The target was cytochrome c oxidase subunit 6B-like protein new16, from Malassezia.

Target sequence: MSTSAPTRLNRQRCWDNRDAYYACLSKHNILSPPGTDMTGIKGPLGAGSFAEPRRSEAERAQHAAQERSNDPCMRERDAYEGSCAQSWIEYFNKRRVLEERQNKYFADAEARAMRR

Starting antibody Fv, numbered sequentially along each chain: VH: QVQLVQSGAEVKKPGSSVKVSCKASGYDVTKYLMSWVRQAPGQGLEYLGYIDPKFGLPNYNEKFKGRVTITADKSTSTAYMELSSLRSEDTAVYYCARSLVTTPNFGGLDVWGQGTMVTVSS VL: DVVMTQSPLSLPVTLGQPASISCRSSQSLGEDEDDTSLNWFQQRPGQSPRRLIYKASERDSGVPDRFSGSGSGTDFTLKISRVEAEDVGVYYCMQDGEPLFTFGQGTKLEIK

This is the structural model for those sequences.
Amino acid sequence: MSTSAPTRLNRQRCWDNRDAYYACLSKHNILSPPGTDMTGIKGPLGAGSFAEPRRSEAERAQHAAQERSNDPCMRERDAYEGSCAQSWIEYFNKRRVLEERQNKYFADAEARAMRR
Amino acid sequence: QVQLVQSGAEVKKPGSSVKVSCKASGYDVTKYLMSWVRQAPGQGLEYLGYIDPKFGLPNYNEKFKGRVTITADKSTSTAYMELSSLRSEDTAVYYCARSLVTTPNFGGLDVWGQGTMVTVSS
Amino acid sequence: DVVMTQSPLSLPVTLGQPASISCRSSQSLGEDEDDTSLNWFQQRPGQSPRRLIYKASERDSGVPDRFSGSGSGTDFTLKISRVEAEDVGVYYCMQDGEPLFTFGQGTKLEIK
């Protein structure tokens, strides 16, 4: 009677809440979900203007916490993070950043081609 | 038609590595994760991990603790699983299987490869 | 880790009779059948696994209607209304709510 129900694993709710959070971020022109660490991403989507600033481990943790405290979509984030396994959250957030970087990378290449 | 075709059987010595390939056809490989599952003789199914082929983002079962590497080449629609420091306990059939897309709700592992037997013996 | 527990592990059945396989998860896989992260697989001797059921109760294309899945939360059942010789093999449940998927131990279905 006093035991809580087992943790729910529900893929559809996780993905719906993810989409709602990402839609909110898009409305605020935020590409990188606050607190997402892209250190170690290889290739052009992790280099140049996309490279992570050099930070110590302590600086990264503090930076992530501050980004999360300033998230304008905190309500949507709480629903998303409460409905998804942590490893899905890590995967989806990194994937979203890479998708946005790829879009910018191609847009920059197209603009350069047009100046010729 | 959707199809996953794996590389042929391998016989390996303890301490060596094996790399199994899985070539996808009949669908856009960048819209699905690719999973790897193994099955020791007479035993059940064991999940190794997955990769997102669009961005090369893998995730691994901690049991394999740095011995497994999963990669993909989206230009050839091929995923790879490499297992290093092989032991006799790694003797198994290794499967690739198509799994969850990032958006739709079809569930995982809907299409499987034919399997690759890897035998580790001295 | 989400632990998946099947019973029975061995299931001898007379041809034409029903069969029932139970799967229990250590965590809830969803309360609504439309949201449930539970799959069933069949592996015939010498073959790759084949998905039969996804979302606890949805049959894959080409799967005979004698196979049905039910359940929600932590308790799930695969039923075969009338066992045929071609149904011999091992049946696995699997959760896909957490990205490192986990399987039950398998239930070997055999004709007695």

The structures and binding effects described here may be plausible, but all were computed and none was measured.

Trial 1 made two heavy-chain changes, H:F55G and H:G107K, and computed binding went down sharply. H:Phe55 had lain against the target's Leu45, Arg95, Leu98 and Glu99 (target residues carry no prefix). Glycine removed that aromatic surface, while lysine probably put a positive charge near Arg11. Either could have hurt, but the variant could not be placed reliably on the target.

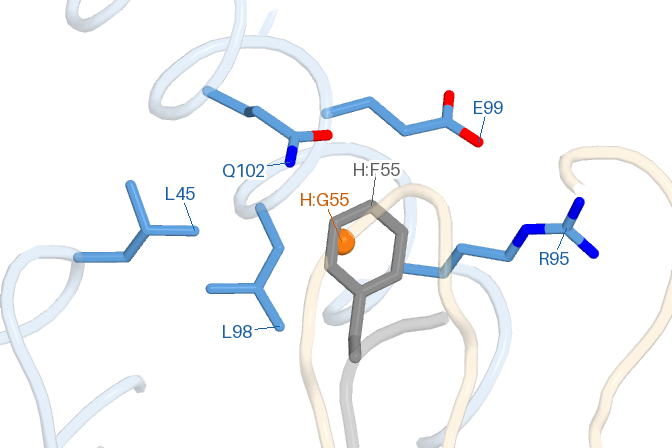
H:F55G beside Arg95, Leu98 and Glu99, with the old side chain gray, the new one orange and target residues blue. Dashes in these pictures mark polar contacts in a single prediction; the text counts only contacts that most of the models share.

Trial 2 combined H:Y50P and H:L100W with the light-chain change L:K55S, and was expected to hurt badly. The original residues had only grazed Tyr91, Trp88 or Arg11, so lost contacts explained little. No trustworthy complex emerged; proline may have distorted the backbone, or tryptophan may have lacked room.

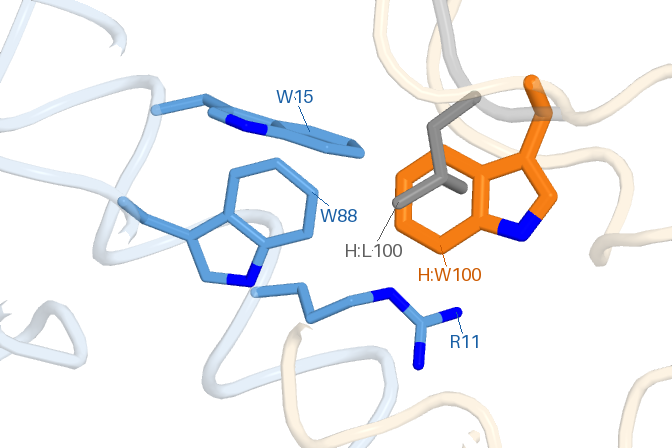
H:L100W with the target's Arg11, Trp15 and Trp88.

With H:G107N, L:G97L and L:E98Q in trial 3, computed binding went up. H:Asn107 hydrogen-bonded to Arg11, which glycine had hardly reached. L:Leu97 kept the backbone hydrogen bond to Trp88 and added hydrophobic contact with Leu9, while L:Gln98 rested on Ala85 as glutamate had. Both replacements of glycine plausibly contributed, and all three changes passed into the baseline, the best design so far.

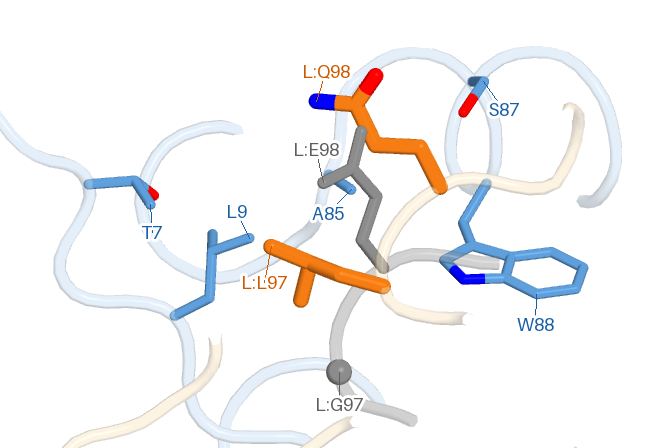
L:G97L and L:E98Q near the target's Leu9, Ala85 and Trp88.

Trial 4 introduced H:L33I, H:Y50L and H:T103I, and computed binding fell far below the new baseline. H:Leu33 had sat against Trp88 and Tyr91, while H:Tyr50 skimmed Tyr91 and H:Thr103 skimmed Trp15. Reshaping two side chains around Tyr91 might have spoiled the fit, but the modelled placement was too uncertain to tell.

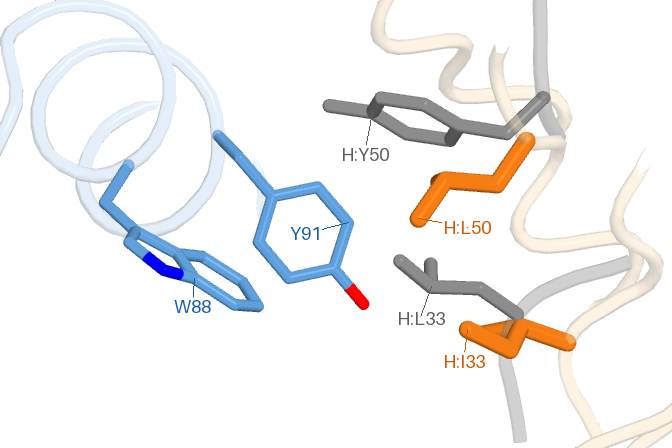
H:L33I and H:Y50L beside the target's Trp88 and Tyr91.

Trial 5, L:D35Y with L:P99L, was expected to help greatly. L:Tyr35 traded aspartate's hydrogen bonds to Asn10 and the Arg11 backbone for packing against Arg11 and Gln12. L:Leu99 retained proline's contacts with Ser87 and Trp88, reached Tyr91, and made a backbone hydrogen bond to Ser87, presumably through the amide hydrogen that proline lacks. L:Gln98 also bonded to Ser87. These gains apparently outweighed losing the H:Lys54 salt bridge to Glu99 and the H:Leu33 contact with Trp88, and both changes joined the baseline.

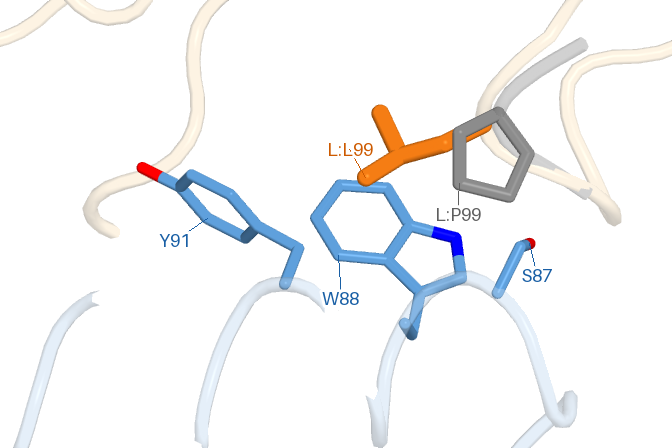
L:P99L with the target's Ser87, Trp88 and Tyr91.

In trial 6, H:F55D and L:S37Y sent computed binding steeply down. The phenylalanine ring had covered Arg95, Leu98, Glu99 and Gln102 along a helix; aspartate gave that up and brought a negative charge close to Glu99, a likely penalty. L:Tyr37 replaced serine's hydrogen bond to Arg11 with one to its backbone and leaned on that arginine, while L:Tyr35 lost its packing there.

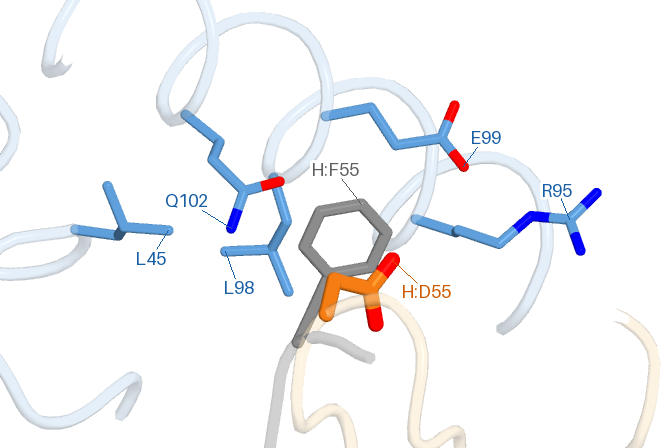
H:F55D alongside the target's Arg95, Leu98, Glu99 and Gln102.

Trial 7 brought in H:D52Q, H:T103M and H:F106Q, which together were expected to hurt. H:Gln52 still touched Tyr91 but lacked aspartate's hydrogen bond to it and the salt bridge to Arg95. H:Gln106 made no lasting contact, whereas phenylalanine had packed against Arg11 and Trp88 and bonded to Arg11 through its backbone. H:Met103 stayed marginal at Trp15, so the other two changes seemed likelier causes.

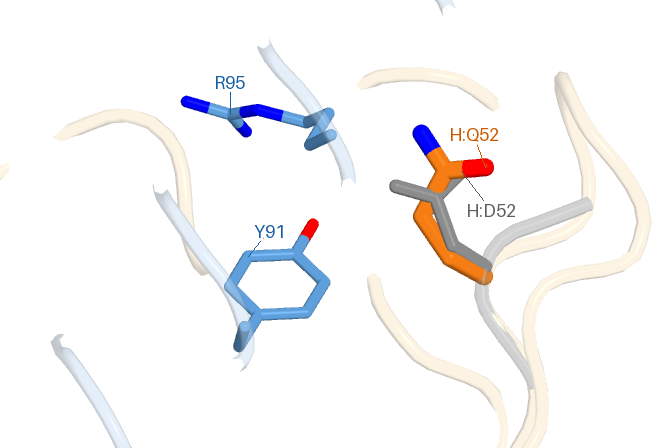
H:D52Q with the target's Tyr91 and Arg95.

For H:L33Y and L:L99N, in trial 8, computed binding went down a long way. H:Tyr33 added Trp88 to its Tyr91 contact, but H:Val101 lost Trp88. L:Asn99 formed extra hydrogen bonds with Ser87 yet no longer reached Tyr91. Polar bonds, which carry a cost in shed water, may have been poor compensation for leucine's hydrophobic fit.

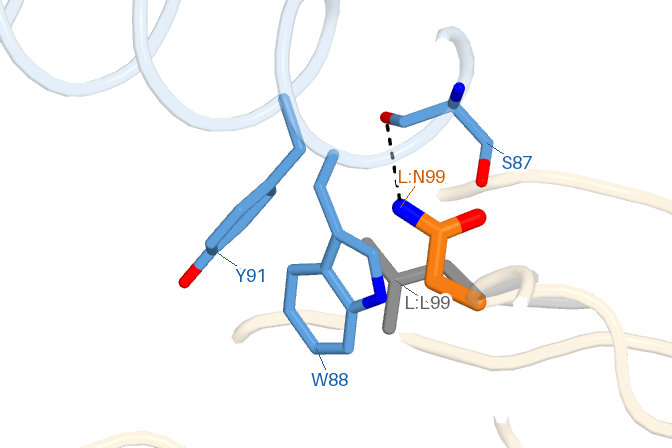
L:L99N beside the target's Ser87, Trp88 and Tyr91.

Trial 9 tested H:N105D, L:Y35D and L:L97F, and computed binding held about level. Neither residue at H:105 engaged the target consistently. L:Asp35 touched Leu9 in place of Arg11 and Gln12, while L:Phe97 exchanged Leu9 for Ala85 and preserved the backbone bond to Trp88. H:Phe106 lost its backbone bond to Arg11. The rearrangement seemed tolerable, but the baseline was kept.

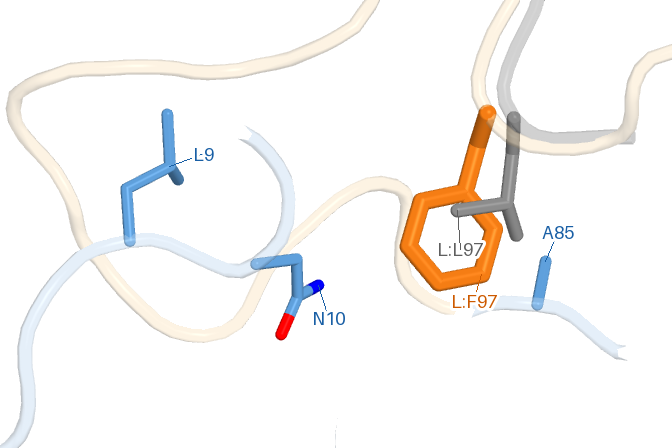
L:L97F near the target's Leu9, Asn10 and Ala85.

The changes of trial 10, H:T103F, L:L97S and L:L99F, were expected to hurt severely. H:Phe103 gained packing against Trp15, but L:Ser97 and L:Phe99 retained only their backbone hydrogen bonds, without the packing both leucines had supplied. The antibody also shifted on the target, and H:Pro104 left Arg11 and Gln12, suggesting that the new rings did not fit the old arrangement.

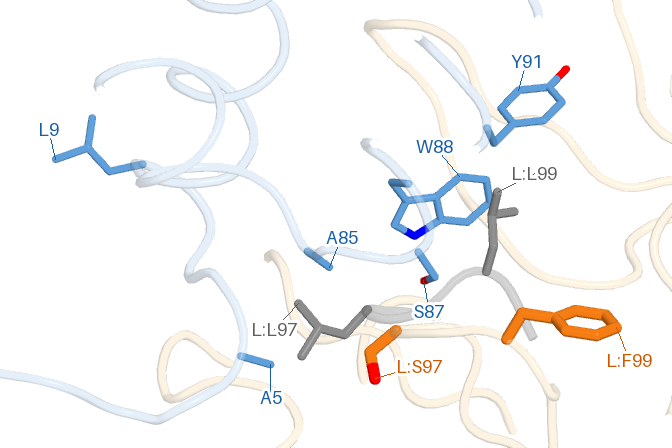
L:L97S and L:L99F with the target's Leu9, Ser87, Trp88 and Tyr91.

When trial 11 applied H:F55W, L:L97V and L:L99Y, computed binding went down. H:Trp55 kept phenylalanine's contacts and added Pro44, but the shorter L:Val97 missed Leu9, and L:Tyr99 packed only against Trp88, though its backbone bond to Ser87 survived. The H:Asp52 salt bridge to Arg95 also disappeared. Any benefit from the larger ring apparently failed to cover these losses.

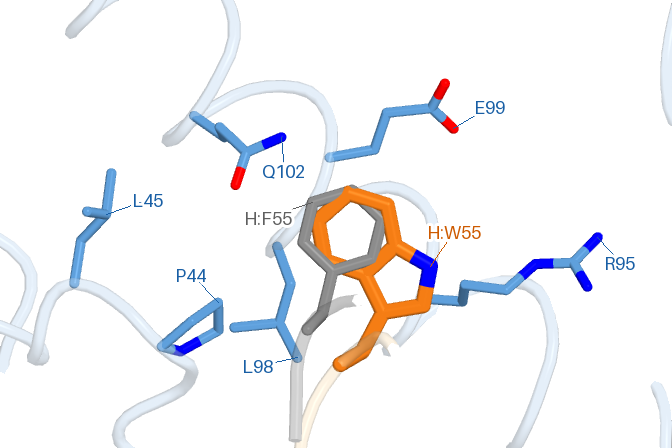
H:F55W among the target's Pro44, Arg95, Leu98, Glu99 and Gln102.

Trial 12 paired H:T103L with L:L99R, and the drop in computed binding was large. The contacts did not readily explain it: H:Leu103 brushed Trp15 as threonine had, and L:Arg99 kept leucine's partners while adding a salt bridge to Glu90. Partly burying a charge may have been costly. Elsewhere, H:Leu57 lost Lys94 and Arg95, and H:Val101 lost Trp88.

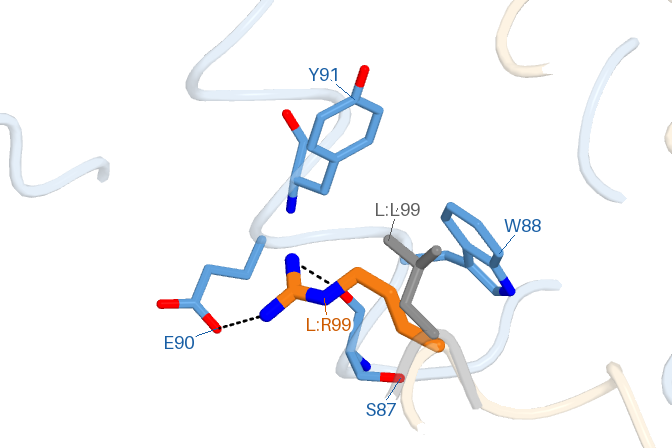
L:L99R with the target's Ser87, Trp88, Glu90 and Tyr91.

H:D52F and L:S37W, in trial 13, were expected to hurt a great deal. H:Phe52 lay against Tyr91 and Arg95 without aspartate's hydrogen bond or salt bridge. Likewise, L:Trp37 contacted Asn10 and Arg11 without serine's hydrogen bond, and L:Tyr35 lost its packing against Arg11. Aromatic bulk seemed a poor substitute for a small polar partner at one or both sites.

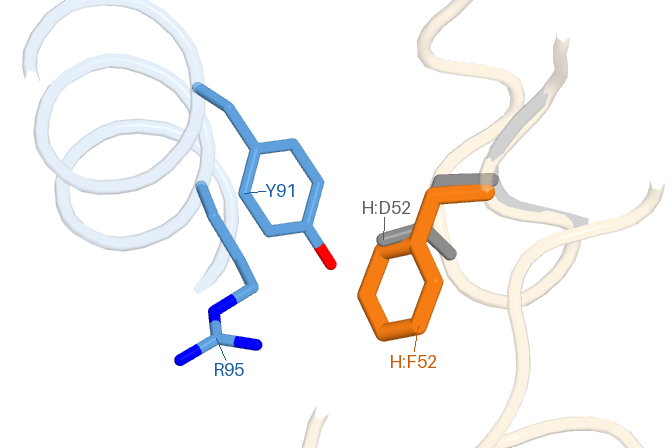
H:D52F beside the target's Tyr91 and Arg95.

In trial 14, H:L33I, H:D52E and L:D96I left computed binding essentially unchanged. H:Ile33 stayed on Tyr91, and H:Glu52 preserved the Arg95 salt bridge, though not the Tyr91 hydrogen bond. L:Ile96 traded the Arg11 salt bridge for packing and added a backbone bond to Trp88. New hydrogen bonds from H:Val101 to Trp15, and from H:Pro104 and H:Asn107 to Arg11, may have offset the losses. The baseline stood.

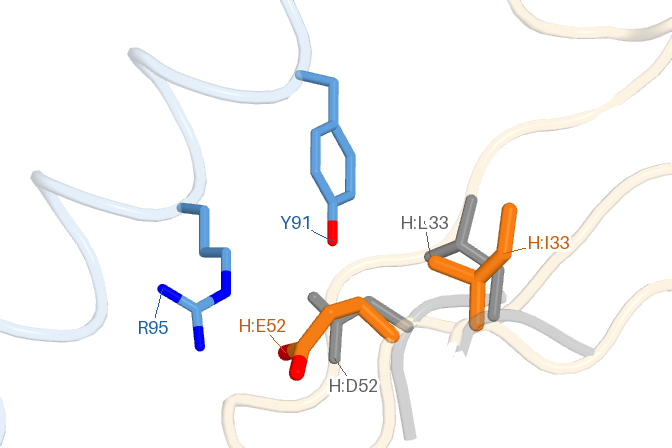
H:D52E and H:L33I with the target's Tyr91 and Arg95.

Trial 15 made H:T103S, L:E31D and L:Y35D; computed binding scarcely moved, and none was retained. The two conservative changes remained at the fringe of the interface. L:Asp35 gave up tyrosine's Gln12 contact but formed a salt bridge with Arg11 and a hydrogen bond to its backbone. With trial 9, this suggested that tyrosine was dispensable and that trial 5 owed more to L:Leu99, although that change was never tested alone.

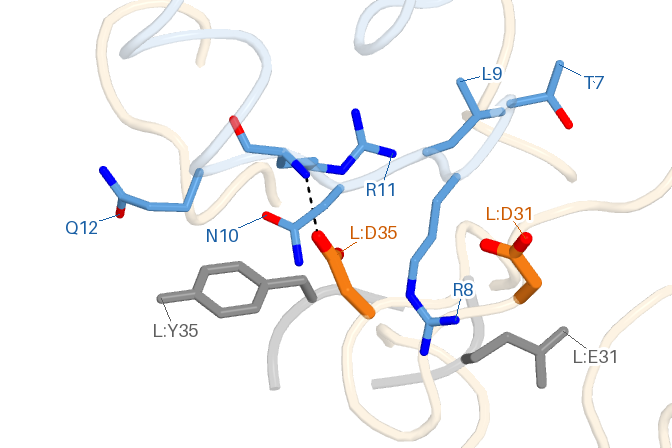
L:Y35D and L:E31D near the target's Arg8, Leu9, Arg11 and Gln12.

Under H:V101I, L:D96F and L:L99Q, in trial 16, computed binding went down heavily. H:Ile101 contacted Tyr91 and Arg95 instead of Trp88. L:Phe96 lost aspartate's links to Arg11, making only a backbone bond to Trp88, and L:Gln99 fell short of Tyr91. H:Tyr50 and H:Leu57 also shed contacts, so the damage was probably spread across both chains.

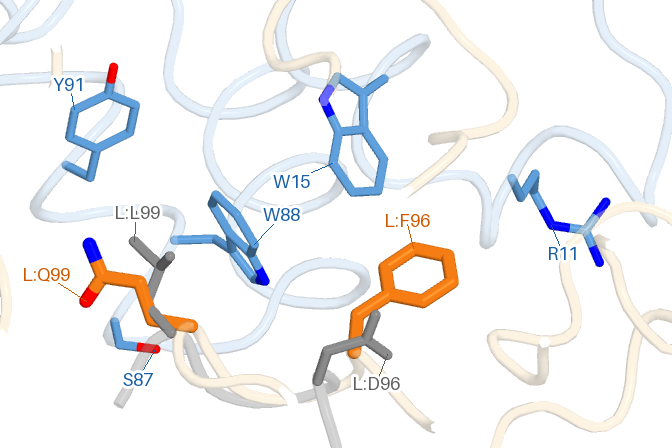
L:L99Q and L:D96F with the target's Arg11, Ser87, Trp88 and Tyr91.

The best design of the series was that of trial 5, carrying H:G107N, L:D35Y, L:G97L, L:E98Q and L:P99L. Its computed binding was far above that of the start, and its interface was predicted with confidence.

Its sequence: VH: QVQLVQSGAEVKKPGSSVKVSCKASGYDVTKYLMSWVRQAPGQGLEYLGYIDPKFGLPNYNEKFKGRVTITADKSTSTAYMELSSLRSEDTAVYYCARSLVTTPNFNGLDVWGQGTMVTVSS VL: DVVMTQSPLSLPVTLGQPASISCRSSQSLGEDEDYTSLNWFQQRPGQSPRRLIYKASERDSGVPDRFSGSGSGTDFTLKISRVEAEDVGVYYCMQDLQLLFTFGQGTKLEIK

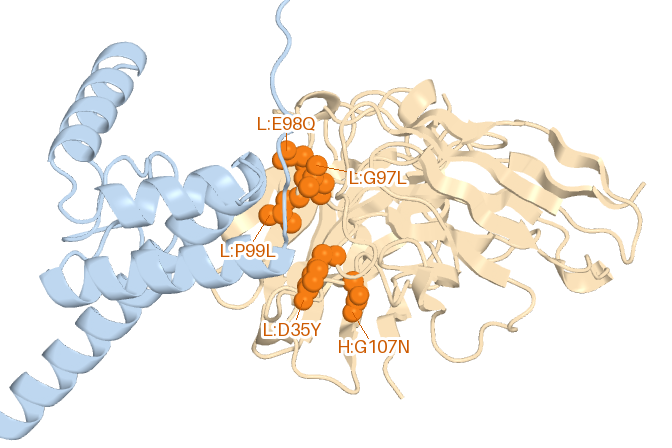
The whole final complex, with the target pale blue, the binder pale orange and side chains that differ from the start as orange spheres.

Overall, the predictions favored hydrophobic cover along the target's helical surface from Ser87 to Gln102. Leucine looked best at L:99, against Ser87, Trp88 and Tyr91; every variant replacing it with asparagine, glutamine, arginine, phenylalanine or tyrosine fared worse, though each carried other changes. H:Leu33, H:Tyr50, H:Val101 and H:Phe106 completed the packing around Trp88 and Tyr91. Farther along, the models favored an aromatic ring at H:55 beside H:Leu57, and an acid at H:52 to pair with Arg95.

Around Arg11, the favored design combined the small polar L:Ser37 and L:Asp96 with packing from H:Pro104 and H:Phe106, although isoleucine at L:96 was tolerated in one combination. L:35 accepted tyrosine or aspartate, and L:97 leucine or phenylalanine. The predictions argued against glycine or aspartate at H:55, neutral residues at H:52, bulky rings at L:37, and giving up a snug hydrophobic fit merely to add polar contacts.